Researcher: The target is a GIY-YIG nuclease family protein from Bacteroidota: MEHYYVYIIQSEVDGSFYKGFTTDYLKRLAAHNAGLFTYTSRKIPWKLVYVEELPSTKEALQKEWM

The starting antibody Fv, numbered sequentially along each chain, is: VH: EVKLVESGGGLVKPGGSLKLSCAASGFDLDEYRMSWVRQTADKRLEWVASIIFDIFIYYSGSVKGRFTISRDIARNILYLQMSSLRSEDTAMYYCARITAGLIAEHYWGQGTLVTVSA VL: DVVVTQTPLSLPVSLGDQASISCRSSQSVDPSNINNTLEWYLQKPGQSPKLLIYKASNRASGVPDRFSGSGSGTDFTLKISRVEAEDLGVYYCFQQNLTQFTFGGGTKLEIK

This is the structural model for those sequences.
């Protein structure tokens, strides 16, 4: 069974936040810091400040939308 | 550019309720921690509440259970619902975007006055 | 909870004097960590507070170089090398972490 996580990262540049979900939050953080996402690339570096494992894919989509 | 404008303050009796609003422009509320900070007549500053997304919400102990911070992302408005008001809640209430980092930019509104008096 | 103690509460000066304000945190501060940092604000009469110093020692945009911040651990200091009339007001030290903000009691800088 694949596990889903809500993660929150914070920019070291201006303290702003980004929330997402993924099955591999360490790999996703590395991708943000590698500039692979336009939205977050202007505020590199990012640090992980929160992770929560979700009980299902349906709940992951609902939390991300929230 | 960045602007924060508070409204909704006024005179209220103890035990009453009041809802403060903060209209934000020049940035997206959904990207930053947003906070309410109040200043009493003796000039002490007190943090009241902060919100990061709609699920990470923090309150000072003095207001927990009585105040609710919330926001309307579509209208870019931050709210503070105050209930069970007491005389010690009398203060100028500021809406603030307080951040840290390599570039620390802090924005405060002009404040809205709440007076709790019999 | 973090407690921040600021001294003195009132600081009368003559224009041109050096002024020094002390801030002590009940818990160790790491200014380079944006979720455990220390800042200084100035509030002039009739205005909202304005950021003066961030990360303990960095001047905010537009802040004159006569303002300097220093310190580490639990003890921090703000200095003004030559006080000017525009510097009068109330100074606050401010500690922030991810969950809460803590302000010192304030120091009123005033002409004696």

Where does it sit?

Modeller: On the target's strands and the loop around V13. Heavy-chain CDR-H3 hydrogen-bonds to the backbone from E12 to G15, CDR-H2 covers I8, F17 and Y50, and CDR-H1 reaches Y39 and K43. The light chain meets Q10, F17 and K47. All structures and outcomes here are computed predictions, not measurements.

Researcher: What's the likely effect of heavy-chain F53->L with light-chain N35->S and L98->R?

Modeller: Likely a loss in binding. F53 lies against target I8, F17, Y18 and K19, N35 hydrogen-bonds to Q10, and L98 touches F17. The variant has no reliable pose, so I can't single out a cause.

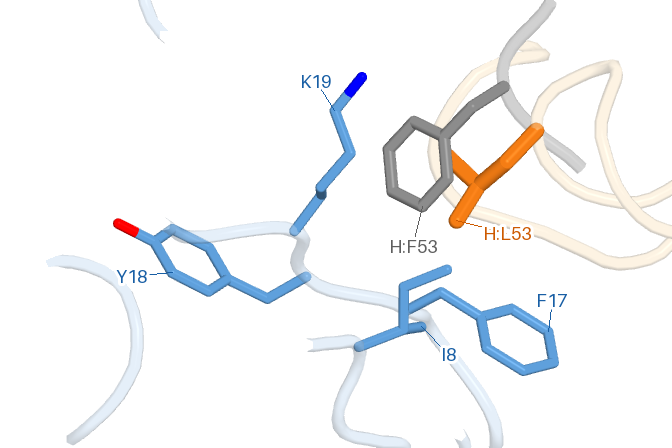
Heavy-chain F53->L beside target I8, F17, Y18 and K19, with the old side chain gray, the new one orange and target residues blue. Throughout, dashed lines are the polar contacts of just the one model drawn; the text counts only contacts that most of the models share.

Researcher: I'm deciding whether to order heavy-chain Y32->P and A100->K with light-chain N33->I. Better or worse?

Modeller: Far worse; predicted binding drops, and the placement is uncertain. Proline and isoleucine cannot supply the side-chain hydrogen bonds from Y32 to target D14 and K43, or from N33 to K47. Lysine might also crowd A100's backbone bond to G15.

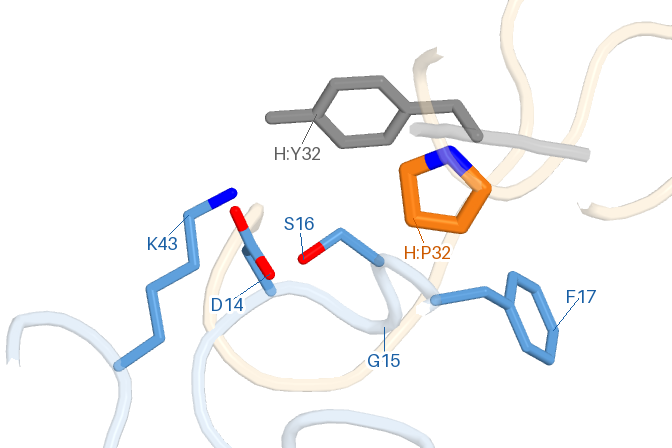
Heavy-chain Y32->P laid onto the earlier pose, near target D14, S16 and K43.

Researcher: Tell me if heavy-chain I52->L compromises binding.

Modeller: No, predicted binding is about the same. Either isomer rests on target F17. The pose shifts, exchanging some hydrogen bonds for an E31 salt bridge to target K43 and packing on G15. The starting design stays.

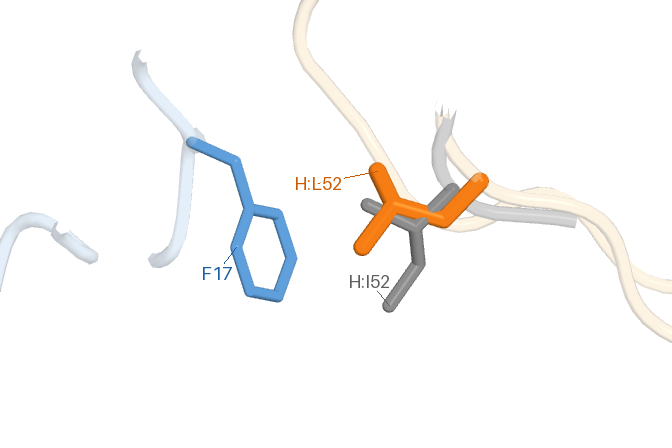
Heavy-chain I52->L beside target F17.

Researcher: What should I expect from heavy-chain F56->L with L102->G?

Modeller: Likely a large gain. L56 keeps the contact with target Y50 and adds I8, so a branched aliphatic side chain may fit that hydrophobic patch better. G102 gives up packing on V13 but keeps the backbone bonds to E12 and V13. Y32 loses its bond to K43. The credit can't be divided, and the pair becomes the best design so far.

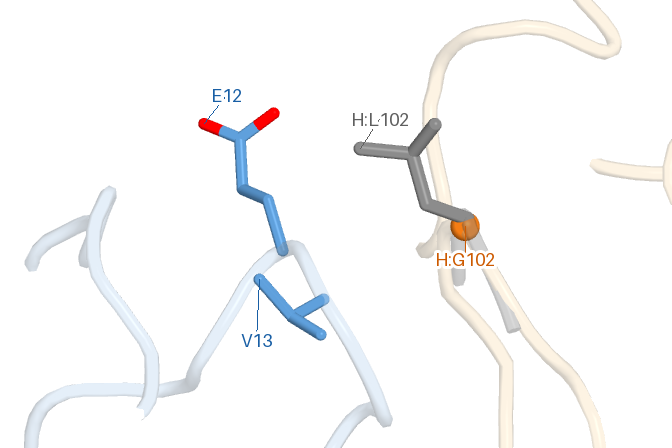
Heavy-chain L102->G beside target E12 and V13.

Researcher: Would heavy-chain Y32->L bind better or worse than that?

Modeller: Worse, by prediction. Tyrosine lies against target S16, whereas leucine only grazes S16 and F17. Backbone bonds from G102 to E12 and I103 to V13 also go, suggesting that the ring helps seat CDR-H3. Y32 stays.

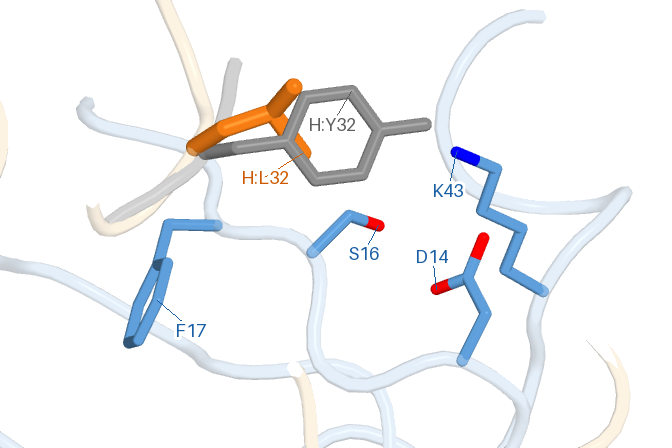
Heavy-chain Y32->L near target D14, S16, F17 and K43.

Researcher: Does heavy-chain F53->K compromise binding?

Modeller: It doesn't; it strengthens predicted binding. Lysine covers the same target I8, F17, Y18 and K19, probably using its long hydrocarbon stem, and Y32 regains a hydrogen bond to D14. No salt bridge appears to explain the gain. K53 joins the best design so far.

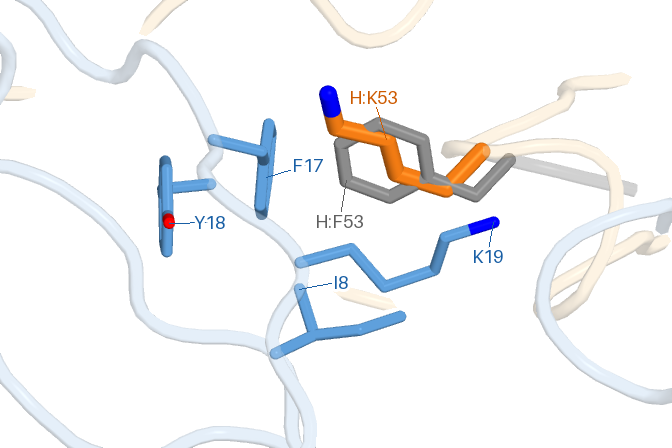
Heavy-chain F53->K beside target I8, F17, Y18 and K19.

Researcher: What's the likely effect of heavy-chain E31->D?

Modeller: Likely no real change. The shorter acid keeps the backbone bond to target F17 and the hydrogen bond to Y39. It drops glutamate's packing on Y39 and salt bridge to K43, which therefore seem dispensable. E31 stays this round.

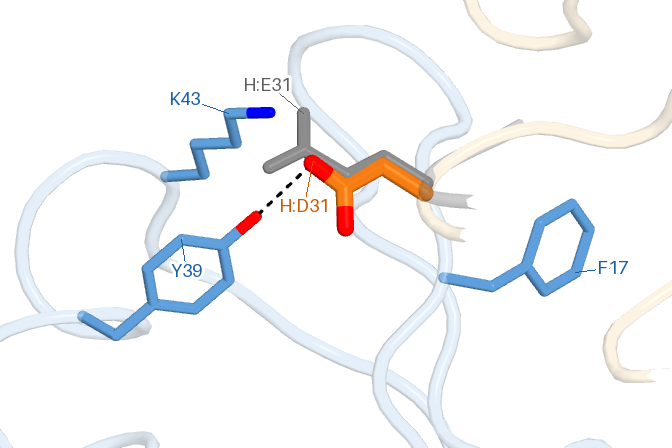
Heavy-chain E31->D near target F17, Y39 and K43.

Researcher: I'm considering heavy-chain D54->M with G101->K. Better or worse than the best design so far?

Modeller: Far worse in the prediction. Position 54 touches target M66 either way. G101 only brushes E12 and V13, while lysine presses on V13 and D14, and G102's backbone bonds to E12 and V13 disappear. Added bulk may displace the loop, though M54 could contribute.

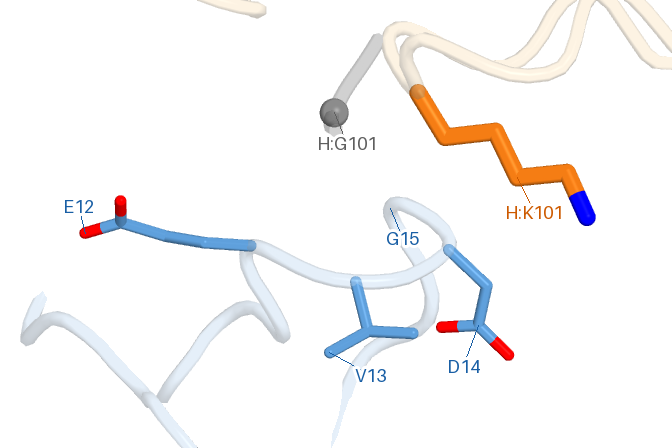
Heavy-chain G101->K beside target E12, V13, D14 and G15.

Researcher: Tell me if heavy-chain I55->W compromises binding.

Modeller: Yes, predicted binding is badly compromised. Both residues contact target I8, K19 and Y50. Heavy-chain I103 gains packing on D14 and light-chain L98 on V49, but G102 again loses its backbone bonds. The large ring probably nudges the binder out of alignment.

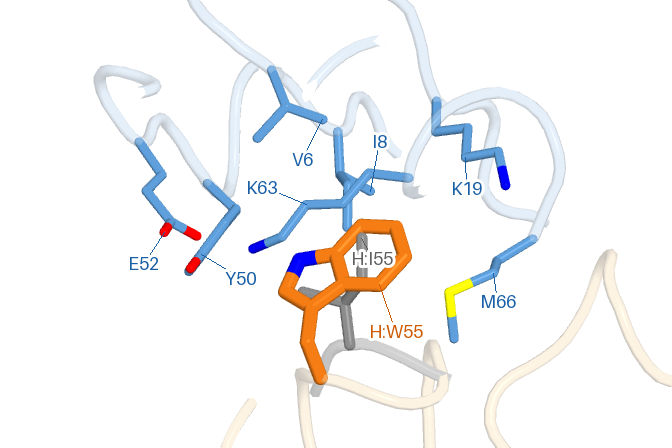
Heavy-chain I55->W near target I8, K19 and Y50.

Researcher: What's the likely effect of heavy-chain K53->S with light-chain N33->Y and I34->V?

Modeller: Likely a large loss, with no dependable pose. Serine is probably too short for K53's surface from target I8 to K19. The other replacements alter N33, which hydrogen-bonds to K47, and I34, which touches Q10 and K47. Any could matter.

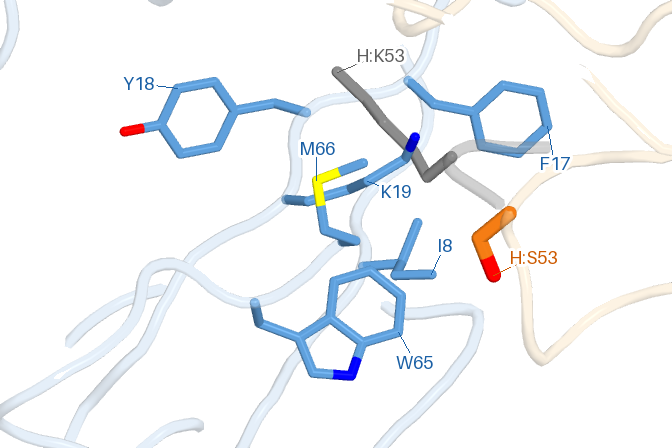
Heavy-chain K53->S near target I8, F17, Y18 and K19.

Researcher: If I order heavy-chain E31->I, Y32->T and L56->M together, is that better or worse?

Modeller: Far worse; modelled binding drops. The binder shifts, so positions 31 and 32 leave target F17, Y39, K43, D14 and S16 for target E53 and E52. M56 trades I8 for L48 and V49 while keeping Y50, and G102's backbone bonds vanish. Losing CDR-H1's polar anchors may permit that slide.

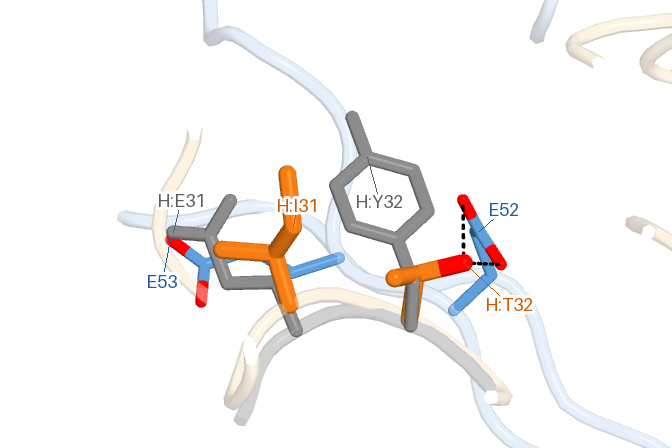
Heavy-chain E31->I and Y32->T near target E52 and E53, with the old binder laid onto the new pose.

Researcher: Do heavy-chain L29->F, E31->D and I103->Y compromise binding?

Modeller: They don't; they strengthen it in the prediction. D31 holds target F17 and Y39 without the K43 salt bridge, Y103 keeps the backbone bond to V13, and position 29 has no lasting target contact either way. Since E31->D alone changes little, the aromatics may help, though the contacts don't show how. This is now the best design so far.

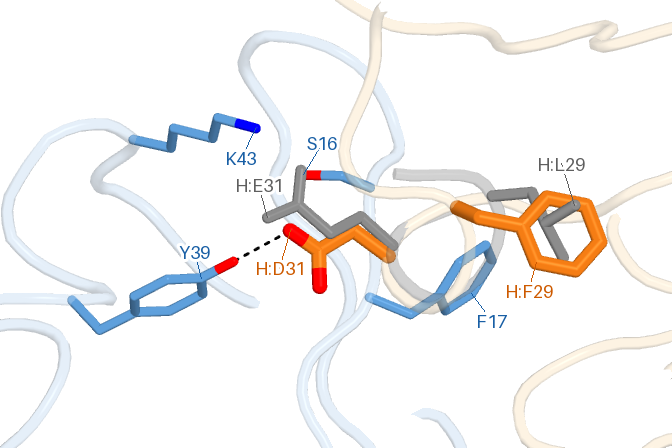
Heavy-chain E31->D and L29->F near target S16, F17, Y39 and K43.

Researcher: What's likely with heavy-chain F29->L, K53->V and Y103->I?

Modeller: A large predicted loss. Valine keeps target I8 and K19 but misses F17 and Y18. L29 stays off the target, I103 swaps its V13 backbone bond for packing on V13 and D14, and D54 gains a salt bridge to K19. Apart from valine, this is the earlier E31->D variant, which points to V53's short reach as a cause.

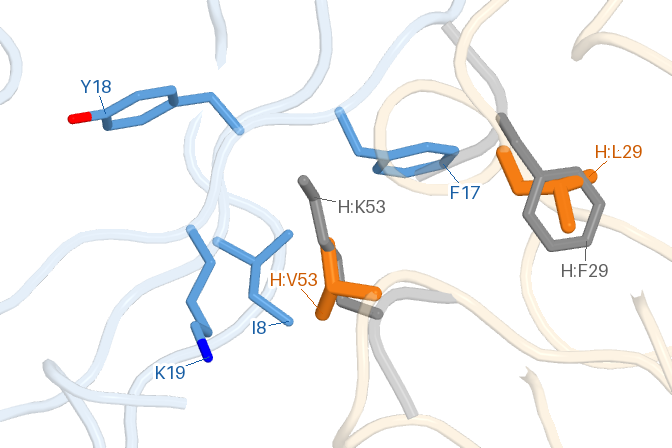
Heavy-chain K53->V and F29->L, with target I8, F17, Y18 and K19.

Researcher: Is heavy-chain Y32->W with L56->P better or worse to order?

Modeller: Far worse, as modelled. Tryptophan lies over target D14, G15 and S16 without tyrosine's hydrogen bonds to D14 and K43. Proline abandons I8 and Y50, and A100 loses its backbone bond to G15. New contacts elsewhere apparently don't compensate, and either replacement could be responsible.

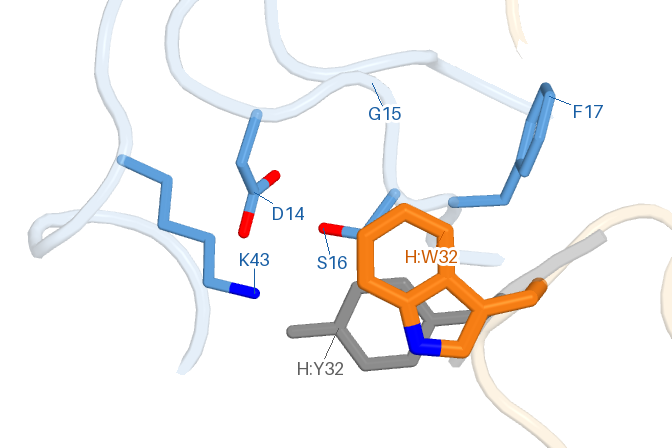
Heavy-chain Y32->W near target D14, G15, S16 and K43.

Researcher: Tell me if heavy-chain K53->V with light-chain L98->P compromises binding.

Modeller: Yes, severely, by prediction. Valine again misses target F17 and Y18, and proline also withdraws from F17, so both chains probably loosen their hold on that ring. Heavy-chain Y32 loses its bond to D14, and G102 its bond to E12.

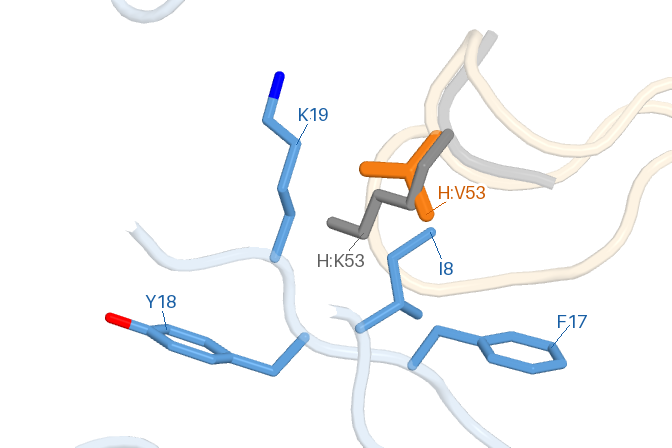
Heavy-chain K53->V beside target I8, F17, Y18 and K19.

Researcher: Which design is best overall?

Modeller: The one carrying heavy-chain L29->F, E31->D, F53->K, F56->L, L102->G and I103->Y, with the light chain unchanged. It has a confidently modelled interface and is predicted to bind far better than the start: VH: EVKLVESGGGLVKPGGSLKLSCAASGFDFDDYRMSWVRQTADKRLEWVASIIKDILIYYSGSVKGRFTISRDIARNILYLQMSSLRSEDTAMYYCARITAGGYAEHYWGQGTLVTVSA VL: DVVVTQTPLSLPVSLGDQASISCRSSQSVDPSNINNTLEWYLQKPGQSPKLLIYKASNRASGVPDRFSGSGSGTDFTLKISRVEAEDLGVYYCFQQNLTQFTFGGGTKLEIK

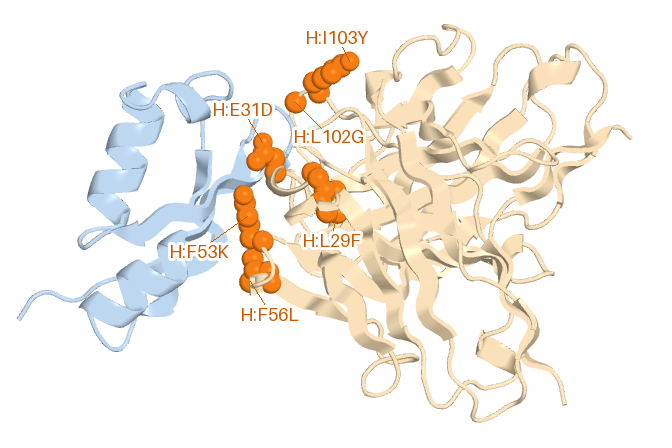
The final complex, with the target pale blue, the binder pale orange and side chains differing from the start as orange spheres.

Researcher: What does this target want from a binder?

Modeller: The predictions favor close backbone pairing between heavy-chain positions 100, 102 and 103 and the target's E12 to G15 loop, with glycines at 101 and 102. They favor either acid at heavy-chain 31 for target Y39, and tyrosine at 32 for D14, S16 and K43.

Along the strands, they favor long-reaching lysine at heavy-chain 53, with aliphatic side chains at 52 for target F17 and at 55 and 56 for I8 and Y50. Light-chain L98 covers F17, while I34 and N35 meet Q10.

They disfavor short side chains at heavy-chain 53, replacing Y32, and extra bulk at 55 or possibly 101. Prolines at contact positions appear only in poorer combinations, and new packing doesn't seem to repay lost backbone bonds to the target's loop.